# Tuning a minibinder against a PhnB-like protein

The target was a PhnB-like domain-containing protein from Actinomycetes.

Target sequence: MTTKFNPYVVFWGNARQAMEFYQRVFGGTLTLTTYGELGRQHPDGADKIVHGVLDTDIGFTLMGADAPPEIAQTSSTNVALFVSGTDADTMHGYWKQLSDGGSVLDPLAKQDWGNEKGACKDGFGTSWLVEIVQPRS

Starting binder sequence: HDLSADELAEVRDLDRRHARLMRRFREAAAEAARNGASPNMKHVLPAAFFIGDIYEDTMRKLRRGEGDSAELRKHARIAVRILEDLARNNLPPS

Backbone model:
């Protein structure tokens, strides 16, 4: 299977701050290209991000941009991103960083089947599902 | 503008890459029109066409001798790199 799926997230002026935050959470190499670097204007400044790529240390790529105002009007559809793993300390660290400064929809809590699961929206408006998977015993 | 042989070769290469990438995105858009776009492709396709239009406008200026040739070629290189990133991360291998 060679098909890839990597999230693309739209922002409306704060893509740099958001992508730098995700770099702090997940690690990896962040590359940001501004509207100014393409000789283009954005009404909110040439320093807005036309294309951002975070190649995370955990094996996925997260892309994002500040949409042009004429395209990114009232769209509020957020992509919910699902992060799961077995290392409880790592997963709790992601949850704390993602949920801090945002809103918690479902607190990270142990489920009847043993896994921990939570849902939040971070301070940049991105929705997250975080799951800590218990090894089968 | 009077481009050097090396600069002309670069421009021709950028044009070939841009044309191939835009064919791939047009094919993806046709697939999305027939079968529905995935949530991710609803953002990726408009982004790709926006960058593609930037490239076309940049090359139009370059061919007309409008603006600074070196800056326009730089903008074209960046646009193609962005299209390549979008394709690599969101389209099947060619």
């Amino acid at each position: 299977m060679t098909t890839k799926f990597n999230p693309y997230v739209v922002f409306w002026g704060n893509a740099r701050q958001a992508m730098e935050f995700y770099q702090r959470v997940f690690g990896g190499t962040l590359t940001l290209t501004t509207y100014g670097e393409l000789g283009r204007q954005h009404p909110d400044g040439a320093d807005k991000i036309v294309h951002g790529v975070l190649d995370t240390d955990i094996g996925f790529t997260l892309m994002g941009a500040d949409a042009p105002p004429e395209i990114a009007q009232t769209s509020s559809t957020n992509v919910a991103l699902f992060v799961s793993g077995t290392d409880a300390d790592t997963m709790h660290g992601y949850w704390k960083q993602l949920s801090d400064g945002g809103s918690v929809l479902d607190p990270l809590a142990k489920q009847d089947w043993g896994n921990e699961k939570g849902a939040c929206k971070d301070g940049f408006g991105t929705s997250w599902l975080v799951e800590i998977v218990q090894p089968r015993s | 503008h009077d481009l050097s042989a090396d600069e002309l070769a670069e421009v021709r290469d950028l044009d070939r890459r841009h044309a191939r990438l835009m064919r791939r995105f047009r094919e993806a858009a046709a697939e999305a029109a027939r079968n529905g776009a995935s949530p991710n492709m609803k953002h990726v396709l408009p982004a790709a066409f926006f960058i593609g239009d930037i490239y076309e406008d940049t090359m139009r200026k370059l061919r007309r001798g409008e603006g600074d040739s070196a800056e326009l070629r730089k903008h074209a290189r960046i646009a193609v790199r962005i299209l390549e990133d979008l394709a690599r991360n969101n389209l099947p291998p060619s």

Every structure and binding outcome described here came from computation rather than measurement.

## 1. F50→Y

In the binder's second helix, F50 rested against target Y35, V50 and P68. With F50→Y the ranking hardly moved, and the starting design remained the current lead. Tyrosine kept the contacts with Y35 and P68 but not V50, suggesting that the ring did the useful work and the hydroxyl added little.

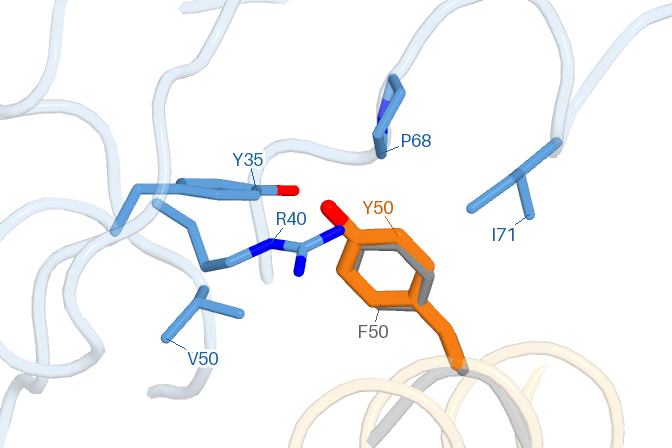
F50→Y, with the old side chain gray, the new one orange, and target Y35, R40, V50, P68 and I71 blue. Throughout, dashed lines are the polar contacts of just the one model drawn; the text counts only contacts that most of the models share.

## 2. I54→Q and H75→W

Binder I54, in helix 2, lay against target L38 and R40, while binder H75 met L38 from helix 3. The double mutant ranked lower and could not be placed reliably on the target. Either glutamine's polarity or tryptophan's bulk may have disturbed the packing around L38.

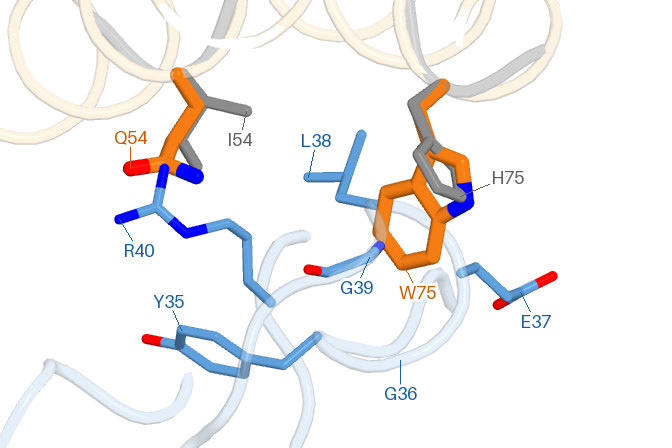
H75→W and I54→Q, laid onto the earlier design's pose, with target Y35, G36, E37, L38, G39 and R40.

## 3. I78→T

Target L38 also touched I78 in the binder's third helix. Threonine here was predicted to impair binding, and its contacts were uncertain. Because it branches like isoleucine but is smaller and more polar, it probably covered the leucine less well.

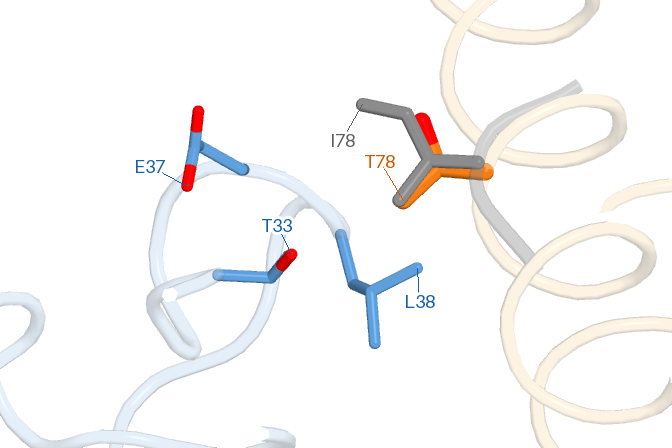
I78→T beside target T33, E37 and L38.

## 4. I54→W

This step changed only binder I54, the neighbour of target L38 and R40. The modelled interaction got weaker, with no dependable arrangement of the complex. Hydrophobic character alone was apparently insufficient, and the broad indole ring may not have fitted.

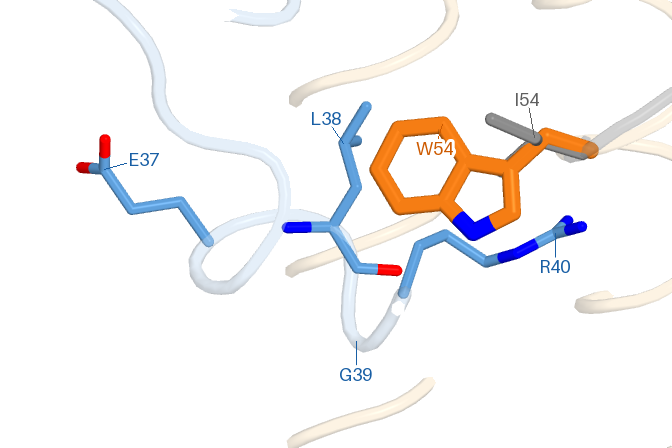
I54→W, superimposed on the earlier pose, with target E37, L38, G39 and R40.

## 5. I54→V and I82→T

Two binder isoleucines were shortened: I54, against target L38 and R40, and I82 in helix 3, against T33 and H51 on the target's strands. The pair ranked worse, and its position on the target was unclear. Lost nonpolar surface was a plausible cause, though neither mutation was tested alone.

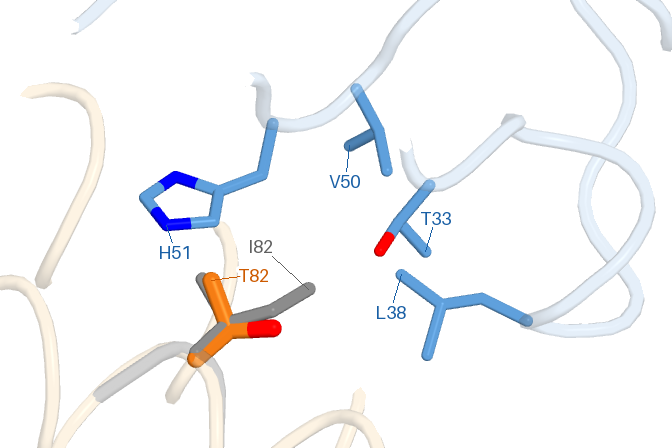
I82→T, overlaid on the earlier pose, with target T33, L38, V50 and H51.

## 6. A79→V and D85→Y

In binder helix 3, A79 grazed target L38, and D85 formed a hydrogen bond with target H51. Together the mutations were predicted to be damaging, so the starting design was still the current lead. No trustworthy geometry emerged. Tyrosine may have sacrificed the hydrogen bond, or valine, a poorer helix former than alanine, may have strained the helix.

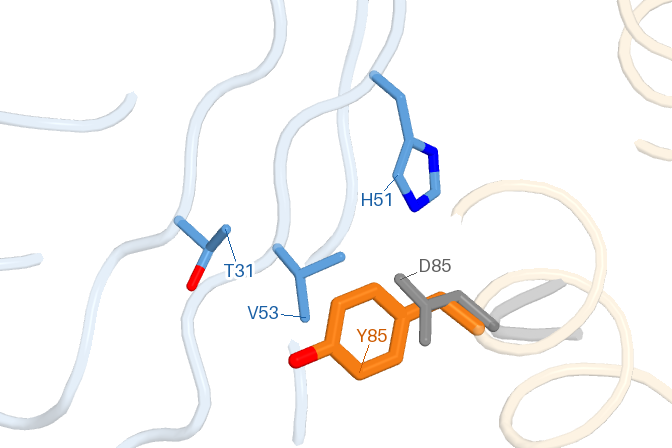
D85→Y, laid onto the earlier pose, with target T31, H51 and V53.

## 7. H75→R and N90→E

Binder H75 leaned on target L38, while N90, farther along helix 3, only brushed target N6 and M63. This variant ranked higher and became the current lead, carrying both mutations forward.

Binder R75 reached target G39 as well as L38, and binder E90 settled against N6 and M63. The longer side chains probably closed small gaps, but the gain could not be assigned to either one.

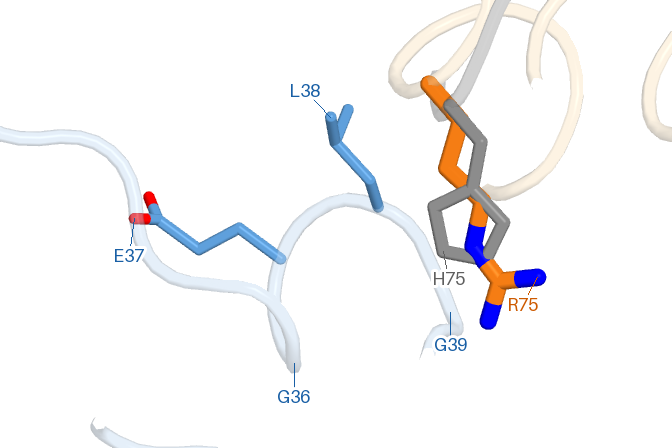
H75→R beside target G36, E37, L38 and G39.

## 8. I54→R and I78→T

Binder I54 and I78 both contacted target L38, with I54 also meeting target R40. The variant ranked far below the current lead, and its contacts could not be trusted. I78→T had already been unfavorable alone, and arginine may have compounded the loss of hydrophobic packing by bringing positive charge near R40.

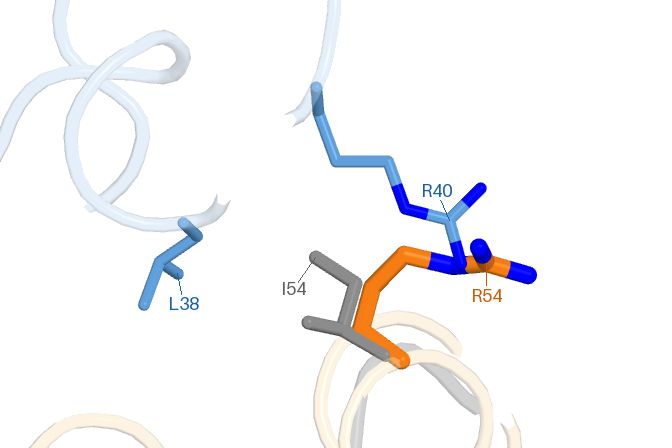
I54→R, superimposed on the earlier pose, with target L38 and R40.

## 9. P46→Q

P46 sat within binder helix 2, in glancing contact with target I71. Glutamine was predicted to be advantageous and joined the current lead. It too only skimmed I71, so the contacts did not explain the gain. Removing proline, which cannot donate a backbone hydrogen bond, may have steadied the helix.

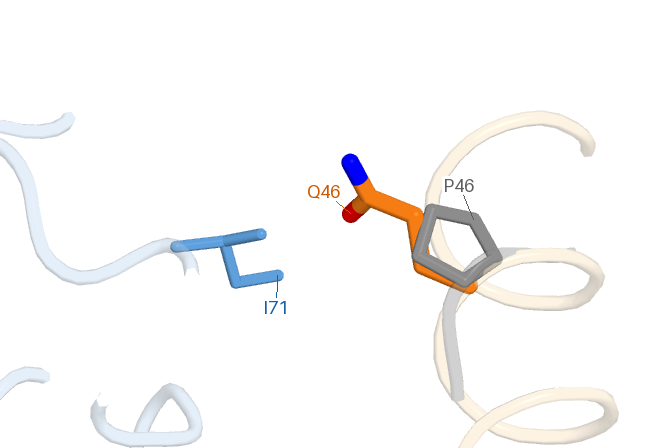
P46→Q beside target I71.

## 10. D57→A

From binder helix 2, D57 formed a salt bridge with target R40. Alanine made the modelled interaction much weaker and left the binder's placement unresolved. A methyl group cannot replace a carboxylate, so loss of the charge pair was the likely reason.

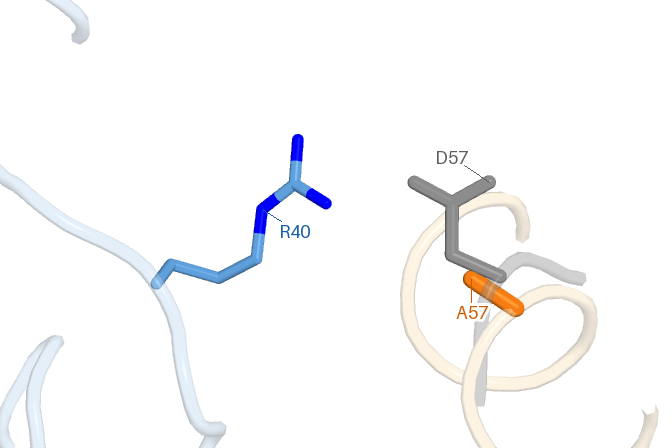
D57→A beside target R40.

## 11. E71→Y

Early in binder helix 3, E71 made only marginal contact with target E37. The tyrosine variant ranked far worse and gave no credible complex. So faint a contact did not account for the drop. Glutamate may instead have supported the helix's beginning or the binder's charge balance.

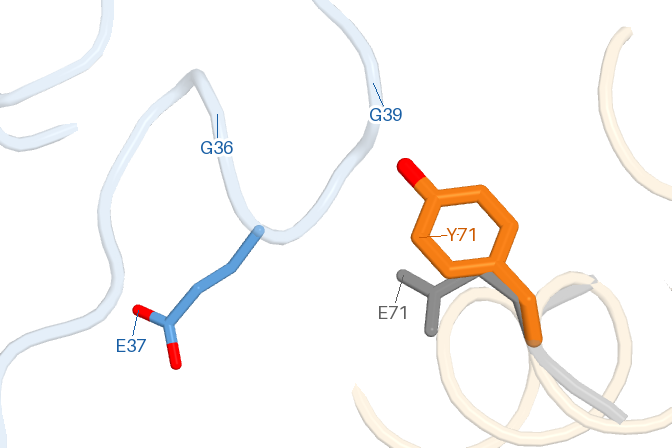
E71→Y, overlaid on the earlier pose, with target G36, E37 and G39.

## 12. R12→A

R12, in binder helix 1, had no consistent contact with the target. Alanine was predicted to be tolerated, ranking about level with the current lead, and was not kept. It likewise found no steady partner, as expected away from the interface. Elsewhere, binder P39 gained contacts with target T77 and V79 without evident benefit.

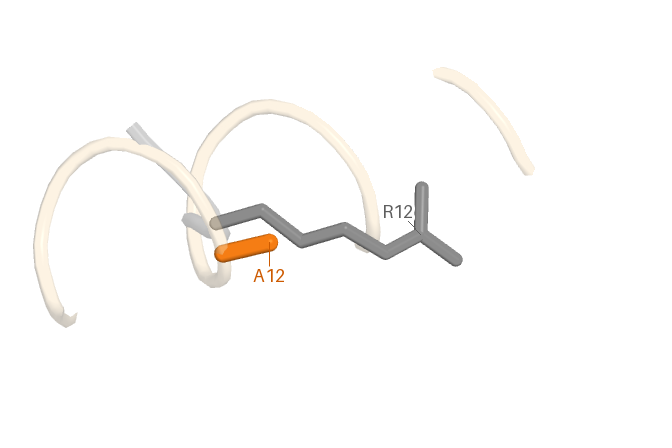
R12→A, with no target residue near enough to be drawn.

## 13. I82→M

Binder I82 was seated on target T33 and H51. Methionine was predicted to impair binding severely, and no reliable contacts could be read. Both residues are hydrophobic, which suggested that isoleucine's compact, branched shape suited the site better than a longer, flexible chain.

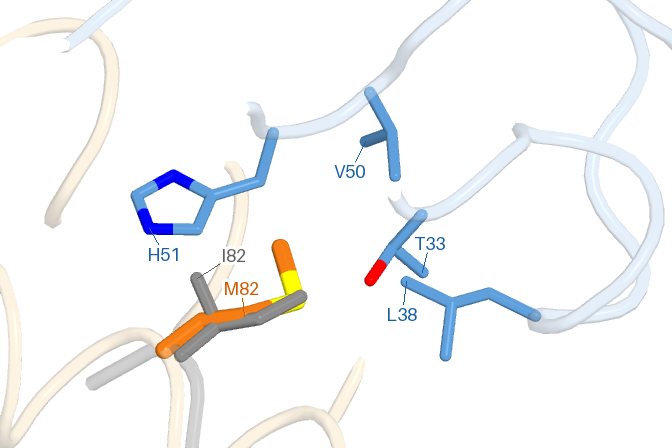
I82→M among target T33, L38, V50 and H51.

## 14. I54→E

An acidic side chain replaced binder I54 next to target L38 and R40. The design ranked lower.

E54 retained both contacts and formed a salt bridge with R40. Binder P39, F50 and I78 gained contacts with target V79, R40 and E37, respectively, while binder I82 lost target T33. The new charge pair apparently did not repay the cost of putting a carboxylate against leucine or of shifting the surrounding packing.

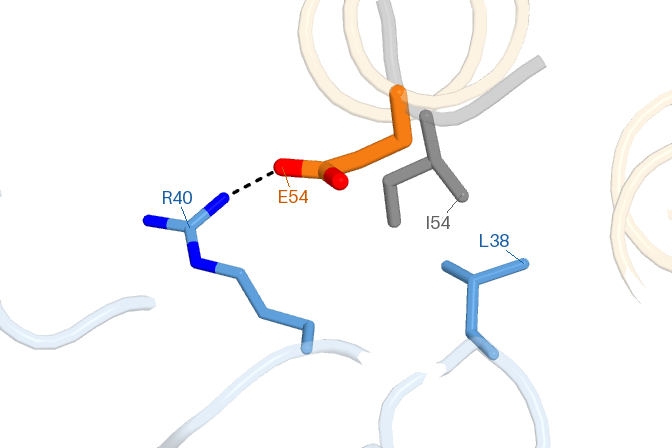
I54→E beside target L38 and R40.

## 15. I82→Q

Here glutamine replaced binder I82, which had covered target T33 and H51. The modelled interaction weakened sharply, and the binding geometry became uncertain. Glutamine is long and flexible like methionine, and polar besides, so this again pointed to a need for a compact nonpolar fit.

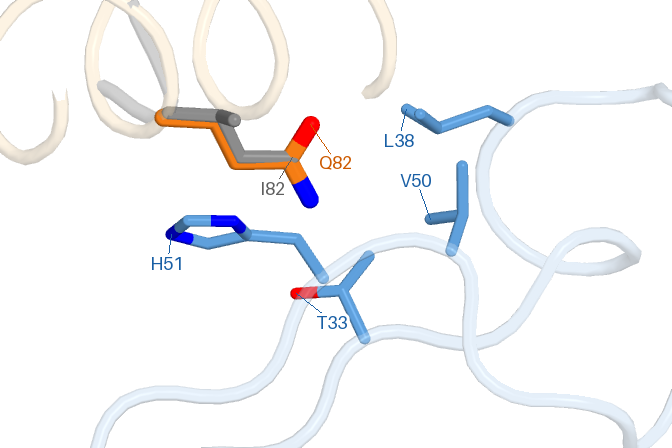
I82→Q, laid onto the earlier pose, with target T33, L38, V50 and H51.

## 16. H43→N

H43, in binder helix 2, lay over Y8 and V10 on a target strand. The asparagine variant ranked far higher and became the current lead.

N43 preserved both contacts and added a hydrogen bond to the backbone of Y8. Its smaller amide probably matched the strand's geometry better than the imidazole ring had. The gain came even though binder D85 lost a contact with target V53.

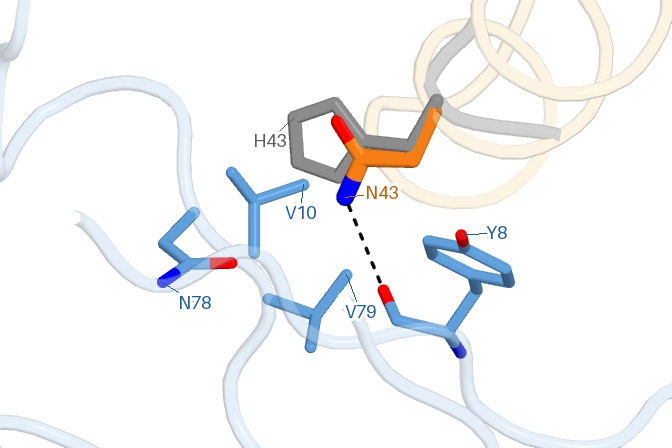
H43→N with target Y8, V10, N78 and V79.

## 17. P39→I

At the start of binder helix 2, P39 lightly touched target N78 and V79. Isoleucine ranked worse. It merely grazed target T77 and V79, so the contacts offered little explanation. Proline often suits a helix's first turn, which might be why removing it differed here from position 46.

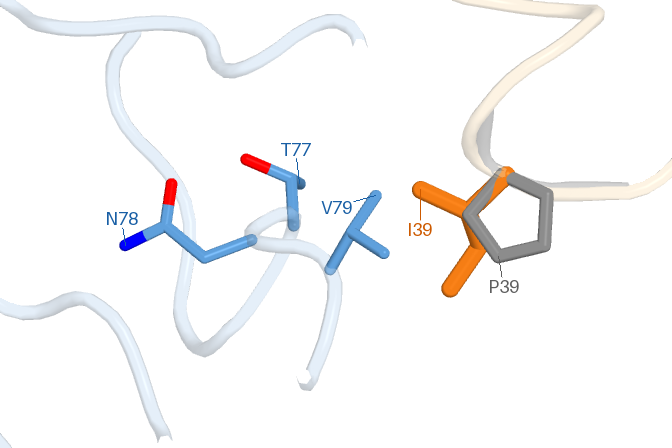
P39→I near target T77, N78 and V79.

## 18. D53→E and R75→Q

Binder D53, in helix 2, just reached target R40, while binder R75 lay along target L38 and G39. The ranking was essentially unchanged, and neither mutation was retained. E53 had no lasting target contact, and Q75 kept only L38. The G39 contact therefore seemed dispensable, although the mutations could have offset each other.

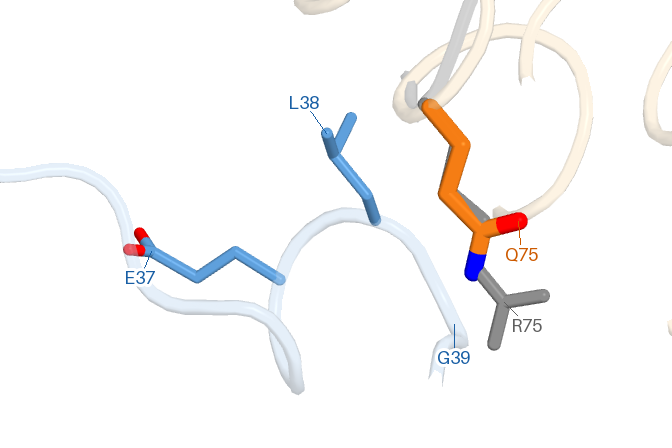
R75→Q beside target E37, L38 and G39.

## 19. E71→R and I82→Q

Binder E71 sat at the fringe of target E37, and binder I82 rested on target T33 and H51. Changing both was predicted to be highly damaging, with no well-defined placement. I82→Q alone had caused a large drop, so the effect of E71→R remained unknown.

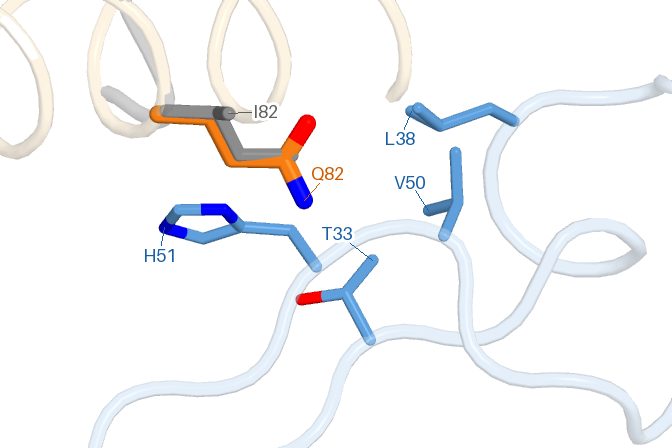
I82→Q, superimposed on the earlier pose, with target T33, L38, V50 and H51.

## The final design and what the predictions favored

The best design came from step 16. It carried H43→N, P46→Q, H75→R and N90→E, ranked far above the start, and had a confidently predicted interface.

Final binder sequence: HDLSADELAEVRDLDRRHARLMRRFREAAAEAARNGASPNMKNVLQAAFFIGDIYEDTMRKLRRGEGDSAELRKRARIAVRILEDLARNELPPS

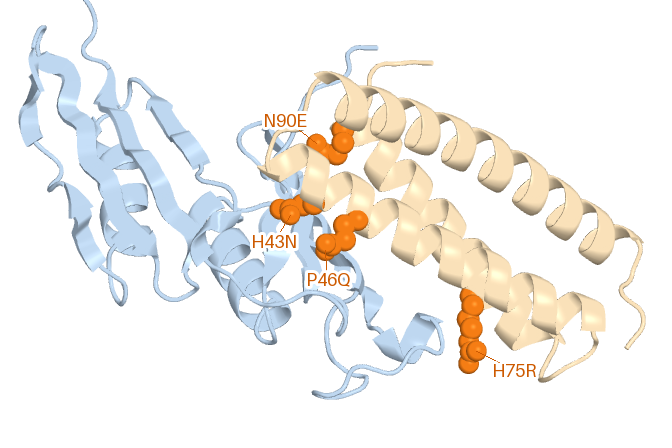
The final complex, with the target pale blue, the binder pale orange, and side chains that differ from the start as orange spheres.

The predictions favored a binder whose second and third helices combined precise hydrogen bonds with closely fitted packing. Small amides suited the target's exposed backbone: binder N40 bonded to it at N6 and Y8, and binder N43 at Y8. Binder N89 and D85 added hydrogen bonds to target N6 and H51, respectively, while nonpolar binder V44, A47 and L86 gathered around target Y8. Of these positions, only 43 was tested alone.

Isoleucine was preferred at binder positions 54 and 78, around target L38, and at 82, over target T33 and H51. Either phenylalanine or tyrosine served at binder position 50, and acidic D57 was favored opposite target R40. Binder Q46, which rested on target I71 in the final model, was preferred to proline. The long polar side chains of binder R75 and E90 helped as a pair.

The predictions argued against bulk or charge at binder position 54, a small polar residue at 78, and long flexible side chains at 82. They also disfavored D57→A, E71→Y and P39→I, the last two a reminder that a residue with little target contact is not necessarily free to change.